# Designing a minibinder for a PTS EIIB type-4 domain-containing protein

The target is a PTS EIIB type-4 domain-containing protein from Coriobacteriaceae.

Target sequence: MVELLRVDDRLLHGQVAYAWSKSLPINLIVIANDEVSQDKTAKATFALAKPAGMNLVISTIKKTIAFLGSEKARNYRALVLVNNLDDAAAIARSTEGISAINVGGMRECDGSKRYLPAVCLTPHDTEVIAALSHEGYEVYAQQVPSDTKTNLAGLLG

Starting binder: SRLFEGFTERERELLERLLDYKRRGREREFARTFKELLEVEGVRDGSDKQYQYVADVLSGMPAEAIVAFYRVSKNTDLPKALEKVAKYLEEIKN

Structure prediction before any mutation:
Amino acid sequence: MVELLRVDDRLLHGQVAYAWSKSLPINLIVIANDEVSQDKTAKATFALAKPAGMNLVISTIKKTIAFLGSEKARNYRALVLVNNLDDAAAIARSTEGISAINVGGMRECDGSKRYLPAVCLTPHDTEVIAALSHEGYEVYAQQVPSDTKTNLAGLLG
Amino acid sequence: SRLFEGFTERERELLERLLDYKRRGREREFARTFKELLEVEGVRDGSDKQYQYVADVLSGMPAEAIVAFYRVSKNTDLPKALEKVAKYLEEIKN
Repeated sequence: MVELLRVDDRLLHGQVAYAWSKSLPINLIVIANDEVSQDKTAKATFALAKPAGMNLVISTIKKTIAFLGSEKARNYRALVLVNNLDDAAAIARSTEGISAINVGGMRECDGSKRYLPAVCLTPHDTEVIAALSHEGYEVYAQQVPSDTKTNLAGLLG
Repeated sequence: SRLFEGFTERERELLERLLDYKRRGREREFARTFKELLEVEGVRDGSDKQYQYVADVLSGMPAEAIVAFYRVSKNTDLPKALEKVAKYLEEIKN
């Protein structure tokens, strides 16, 4: 079961991981990223950020979708982390029971505009958000559980 | 202080600056200073992207863990430094 599908360009880091794992009934963190899944050093790095008592899986997008659709996944309450909106859309569209996408942090990059203190989006990102909203997904910004949710489709629209 | 025992004045200056940026939430400056600190000891075996992940993760950790990572990284490669810090963190959690 997916408790939260979150976009964060840093994936798993610091107090953000701790705050969400304390606020939600999560027993599994899944980092879904094709590049990271093939990088032993990056995997070792993210293992350092794992909260105590938490299971961590680092996998490709394809394997993550397969896992989330499996019988084994029914035994878990997962925080799923991706570092871009295209990967979030792929997981959401291919997984039953996901109705919302959290956007936590998106740092400035070439071609992006700052829409919120922690959220910079490219024109492509805004198109993905619009498409997800039309498909019935709630796409919202919230960096930590104590923040107010901000609906991104409404903000952009 | 005892936390910085055995470091040169240059290393101490960079570590103090690094921890100040951490306390102030200055993530970009933290990452830049972290890279500068690693360059003090010469050639490194990780990619810029790998070290960016390391900086992003370390910025959220206790000062002691950050300093321990640097102390170990001076004497070994990046994968082994990460392994040793992981063991350190597991010990303080227990």

All structures and binding changes here are computed predictions, not measurements.

## Design 1

Problem: We begin with the starting binder as the template, meaning the best design so far. Its V57, in helix 3, rests against target T45, F46, L48 and A49, while its L82, in helix 5, meets target A44 and T45. If we introduce V57->D and L82->Y, should we expect improvement?

Solution: No, expect a large decline. The variant has no reliable predicted placement on the target. Burying a charged aspartate against a mostly nonpolar surface is probably costly, and the bulky tyrosine may add crowding.

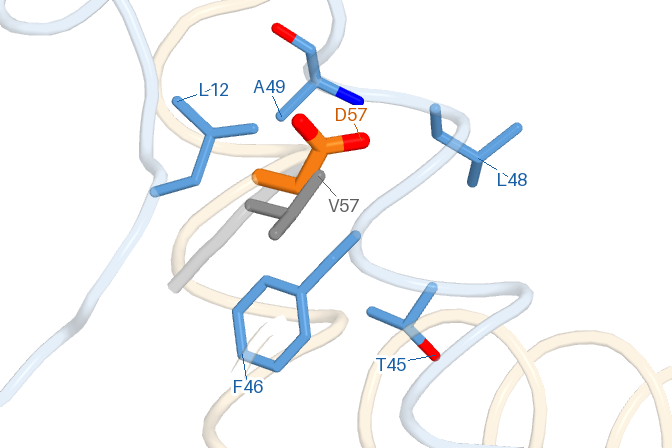
V57->D overlaid on the template's pose, with the old side chain gray, the new one orange, and target L12, T45, F46, L48 and A49 blue. Only one of the repeated predictions is pictured each time, with dashes for its possible hydrogen bonds; the discussion ignores those that don't recur across predictions.

## Design 2

Problem: The replacements E16->R, A65->E and D77->G fall in helix 1, helix 4 and a loop, at positions with no consistent target contact. True or false: variant and template bind about equally?

Solution: False; predicted binding is far worse, and no convincing complex forms. The contacts do not explain this. Each replacement alters charge, and glycine adds flexibility, so the binder's own fold may suffer.

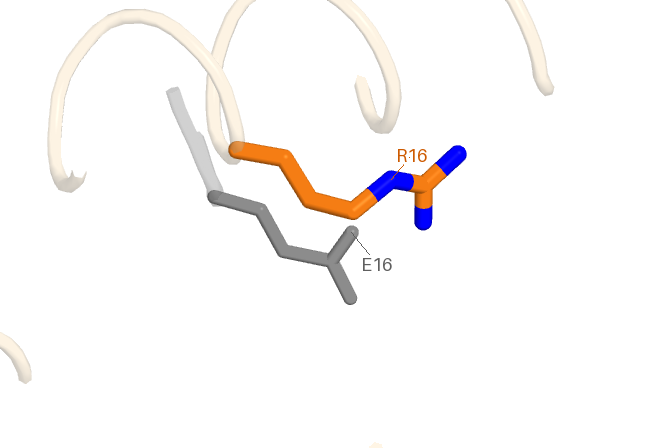
E16->R, with no target residue near enough to show.

## Design 3

Problem: Binder Y53, in helix 3, lies against target V36, A42 and F46. Binder V85, in helix 5, grazes target L48. Would Y53->I with V85->I bind more weakly than the template, or more strongly?

Solution: More weakly, by prediction. I85 sits more fully against target L48, but I53 meets target T45 and F46 while losing V36 and A42. Isoleucine may lack the reach of the aromatic ring, although the two replacements cannot be judged separately.

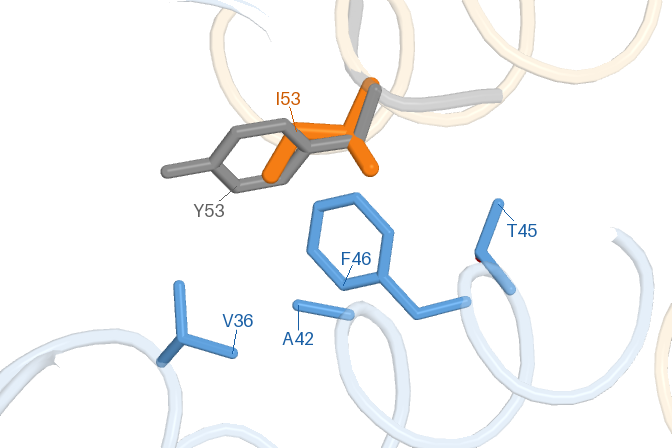
Y53->I beside target V36, A42, T45 and F46.

## Design 4

Problem: In binder helix 5, L82 contacts target A44 and T45, and L89 brushes target L48. Do L82->I and L89->H disrupt association?

Solution: Yes, modelled association weakens. I82 keeps target A44 and T45 and adds L48, while H89 still brushes that leucine, so the contacts offer no clear cause. Perhaps the more polar histidine fits its surroundings less well.

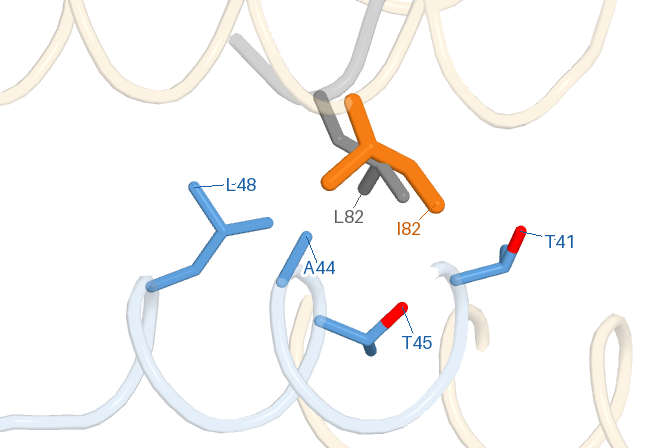
L82->I near target T41, A44, T45 and L48.

## Design 5

Problem: Y53->G replaces the ring that meets target V36, A42 and F46, and L82->S replaces the leucine on target A44 and T45. Is this variant a tighter or a looser binder than the template?

Solution: Much looser, the prediction says, with no dependable bound arrangement. Glycine has no side chain and serine is small and polar, so the pair probably strips too much nonpolar surface from helices 3 and 5.

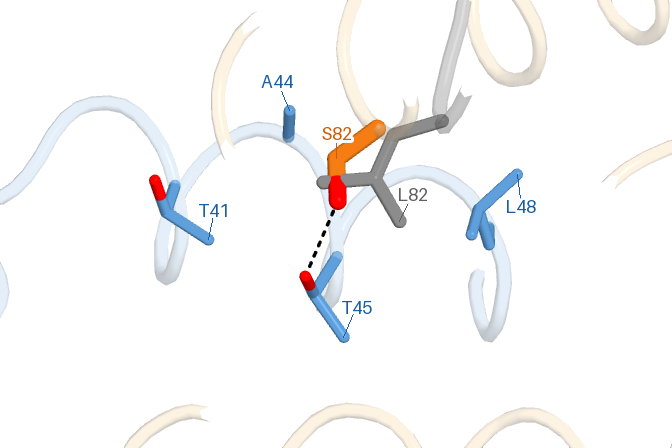
L82->S with target T41, A44, T45 and L48.

## Design 6

Problem: Binder E27, in helix 2, forms a salt bridge with target R10. In helix 3, D56 leans on target R10 and pairs with R107, while binder Y53 covers target V36, A42 and F46. Should E27->L, Y53->G and D56->Q leave binding intact, or change it?

Solution: Expect a change, much for the worse. The binder finds no well-defined position. Losing the acids that complement the target's arginines, along with the aromatic ring, likely undermines both the charged and the nonpolar parts of the interface.

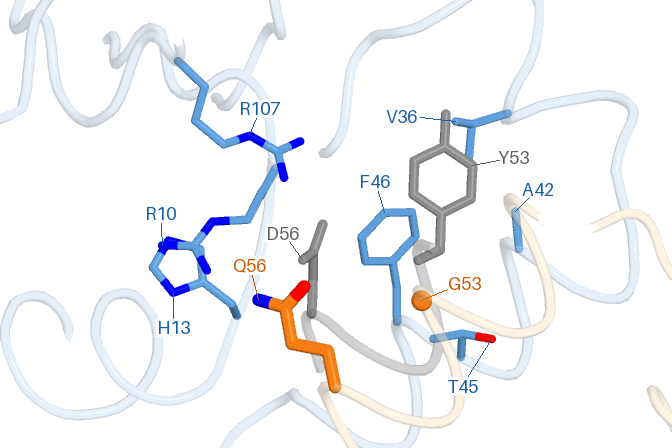
Y53->G and D56->Q among target R10, H13, V36, A42, T45, F46 and R107.

## Design 7

Problem: Binder loop residue M61 rests on target L48. In helix 5, P79 and V85 lightly touch target T41 and L48, respectively. If we introduce M61->I, P79->V and V85->D, should the binder improve?

Solution: No, expect a steep decline, with a complex too uncertain to read contacts from. An aspartate beside the target's leucine is one plausible cause. The branched isoleucine or the loss of proline could also disturb the binder's shape.

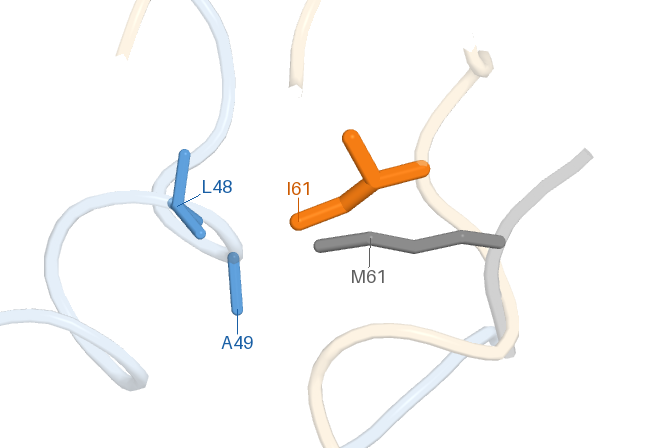
M61->I next to target L48 and A49.

## Design 8

Problem: Neither binder A31, in helix 2, nor T76, in a loop, keeps in contact with the target. True or false: a variant with A31->Q and T76->N binds about as well as the template?

Solution: False; it is predicted to bind better. Q31 just reaches target R107, and N76 makes no lasting contact. So faint a touch hardly explains the gain; asparagine might instead suit the loop's backbone. Both replacements carry forward into the template.

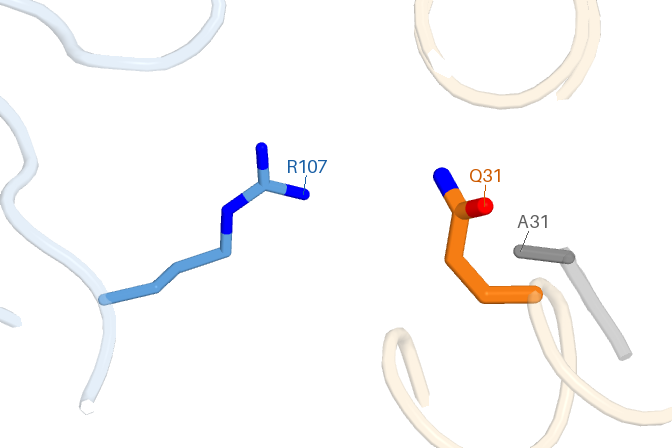
A31->Q beside target R107.

## Design 9

Problem: Binder R28, in helix 2, pairs with target E108 but also lies near the positive R114. Binder Y53 meets target V36, A42 and F46, and binder P79 skims target T41. Would R28->Y, Y53->D and P79->V make binding weaker or stronger?

Solution: Weaker, according to the prediction. V79 settles against target K40 and T41, but Y28 has no regular partner and D53 only grazes target T45. Elsewhere, binder Q50 loses its hydrogen bond and packing with target D39, and binder D56 loses its bridge to target R107. Putting a charge in place of the ring may unseat helix 3, though the lost arginine could matter too.

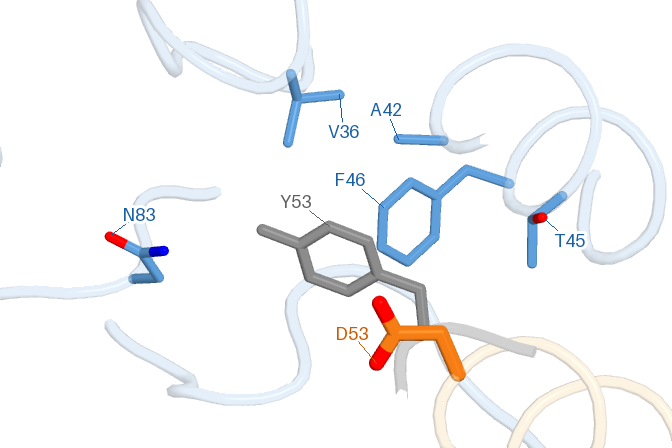
Y53->D with target V36, A42, T45, F46 and N83.

## Design 10

Problem: Binder Q31 lightly touches target R107, while binder E41 in helix 2 and A63 in helix 4 have no stable contacts across the interface. Do Q31->A, E41->R and A63->D disrupt association?

Solution: No, predicted association is about the same, and the template stays. None of the new residues engages the target, although binder P79 now rests on target T41. This suggests that Q31 is dispensable, but the accompanying replacements keep us from crediting the earlier gain to N76.

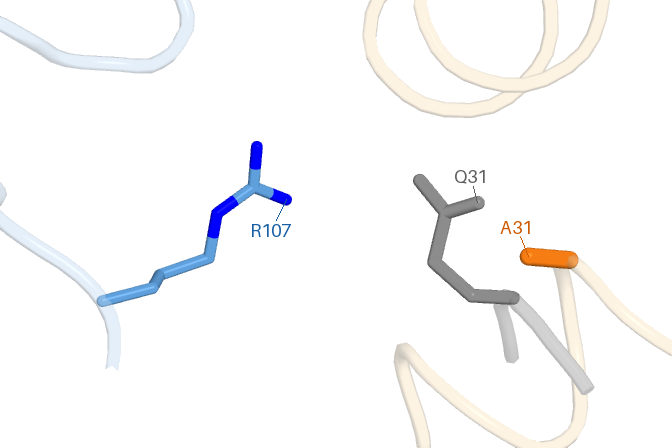
Q31->A beside target R107.

## Design 11

Problem: M61->N changes the loop residue lying against target L48, and S73->A changes a helix 4 residue with no persistent target contact. Relative to the template, is the variant tighter or looser?

Solution: Far looser, as computed. Neither N61 nor A73 holds a contact with the target. Methionine's long nonpolar chain may support local packing, including the binder's own, in a way asparagine cannot. A contribution from S73->A remains possible.

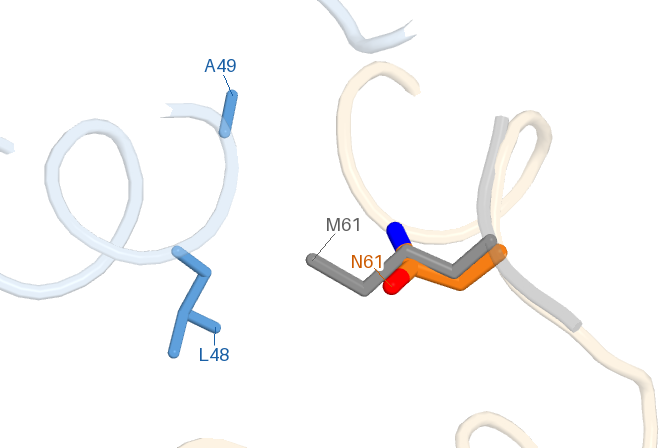
M61->N with target L48 and A49.

## Design 12

Problem: In the template, E27 pairs with target R10, V57 sits against target T45, F46 and A49, and V85 rests on target L48. Should we expect E27->Q, V57->S and V85->R to preserve binding or alter it?

Solution: Expect it to worsen greatly, with no trustworthy bound structure. Glutamine cannot form the salt bridge, serine offers less nonpolar surface, and arginine brings a bulky charge toward a leucine. Any of these could contribute.

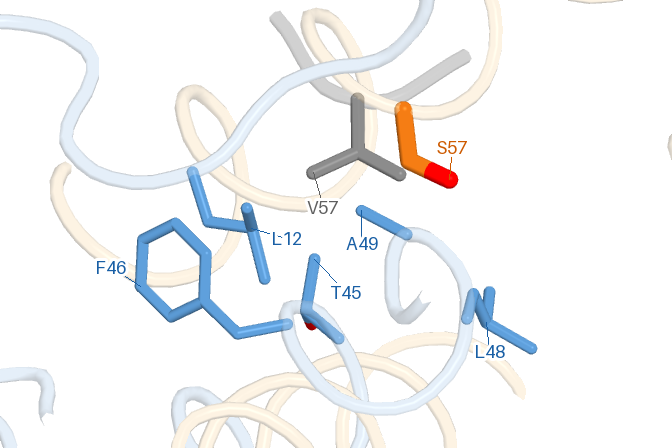
V57->S overlaid on the template's pose, near target L12, T45, F46, L48 and A49.

## Design 13

Problem: Binder E27 bridges to target R10, and binder L78, in helix 5, contacts target T41. If we make the replacements E27->D and L78->K, should we expect a better binder?

Solution: No, a large decline is predicted. Yet D27 pairs with target R10 and R107, and K78 still meets target T41. Binder Y53 trades target A42 for L11, while binder K49 hydrogen-bonds to the backbone of target D9 and approaches the positive R107. That repulsion, or a charge replacing leucine, may be costly, but the contacts give no clear answer. Extra salt bridges do not guarantee a better prediction.

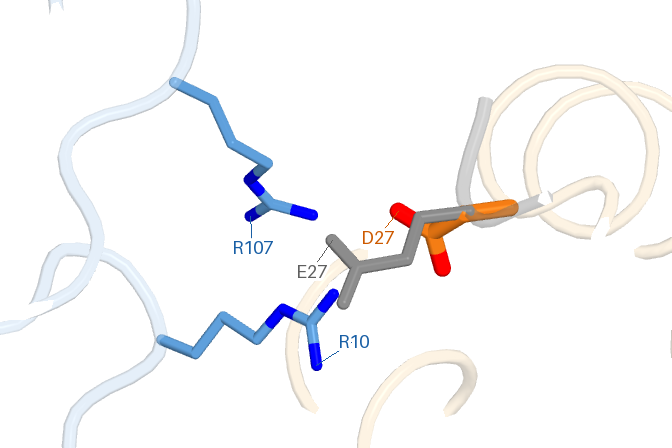
E27->D with target R10 and R107.

## Design 14

Problem: Binder V54, in helix 3, contacts target T45. In helix 5, P79 grazes target T41, and L82 lies against target T41, A44 and T45. True or false: V54->L, P79->L and L82->I together leave binding about equal?

Solution: False; predicted binding improves, and this variant becomes the template. L54 keeps target T45, L79 reaches target K40, and I82 meets target A44 and L48. Binder Y53 adds target L11, while binder R28 and M61 lose target E108 and L48, respectively.

The reshaped nonpolar face probably fits the target helix better. L82->I also appears in design 4, which fares worse, so the accompanying changes seem to matter, and no single replacement earns the credit.

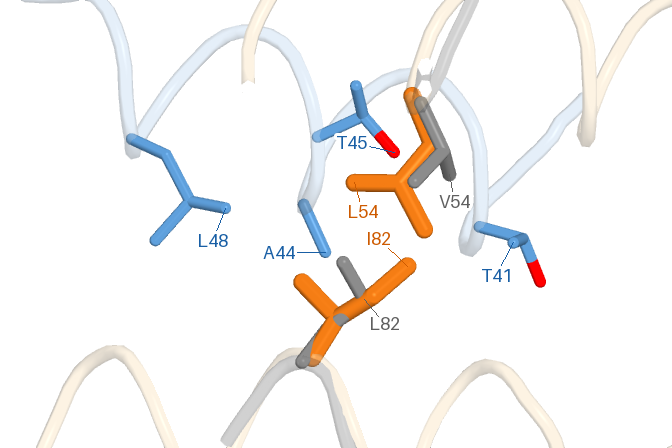
L82->I and V54->L near target T41, A44, T45 and L48.

## Design 15

Problem: Binder Y53 now touches target L11, V36, A42 and F46, and binder V57 touches target T45, F46 and A49. Would Y53->K with V57->Q bind more weakly than the template, or more strongly?

Solution: Far more weakly, by prediction. K53 only skims target T45, while Q57 hydrogen-bonds to the backbone of target L12 and rests against H13 and T45. Binder M61 regains target L48, but binder E27 loses its bridge to target R107, and binder Q50 lets go of target D39. The new hydrogen bond apparently cannot repay the lost nonpolar packing and polar links.

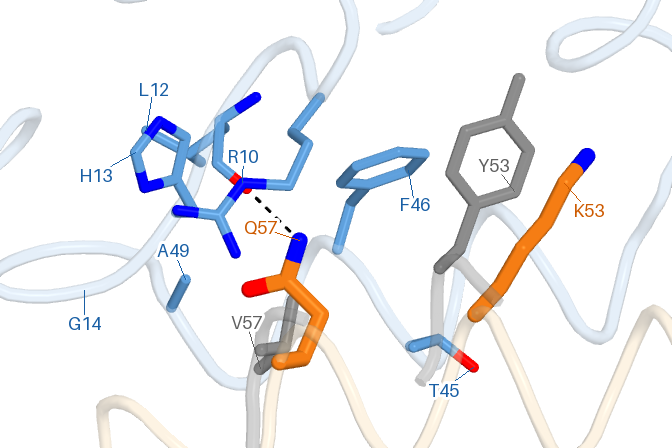
V57->Q and Y53->K among target R10, L12, H13, G14, T45, F46 and A49.

## What the target wants from a binder

The best overall is design 14, which carries A31->Q, V54->L, T76->N, P79->L and L82->I. It is predicted to bind far better than the starting binder, with a confidently modelled interface.

Final binder: SRLFEGFTERERELLERLLDYKRRGREREFQRTFKELLEVEGVRDGSDKQYQYLADVLSGMPAEAIVAFYRVSKNNDLLKAIEKVAKYLEEIKN

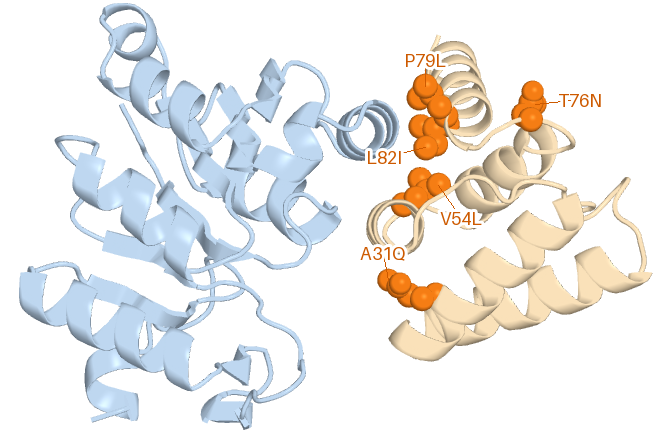
The final complex, with the target pale blue, the binder pale orange, and side chains that differ from the start as orange spheres.

The predictions favor a nonpolar face built from binder helices 3 and 5. At its center, aromatic Y53 spans target L11, V36, A42 and F46, and compact V57 fits against target T45, F46 and A49. Aliphatic side chains complete it: L54 on target T45, L78 on target T41, L79 on target K40, I82 on target A44 and L48, and V85 on target L48.

Beside that face, the favored design has acids at binder positions 27 and 56. E27 pairs with target R107, and D56 pairs with target R10 and R107, with a backbone hydrogen bond linking it to R10 as well. Binder Q50 supplies an amide that hydrogen-bonds to target D39.

The predictions argue against giving up the ring at binder position 53, or placing polar or charged side chains at 57, 61, 78, 82 or 85, although each such replacement is tested only alongside others. Even positions away from the interface need care, as design 2 shows. On the binding face, the predictions favor adjusting the size and shape of nonpolar side chains while keeping the tyrosine and the acids in place.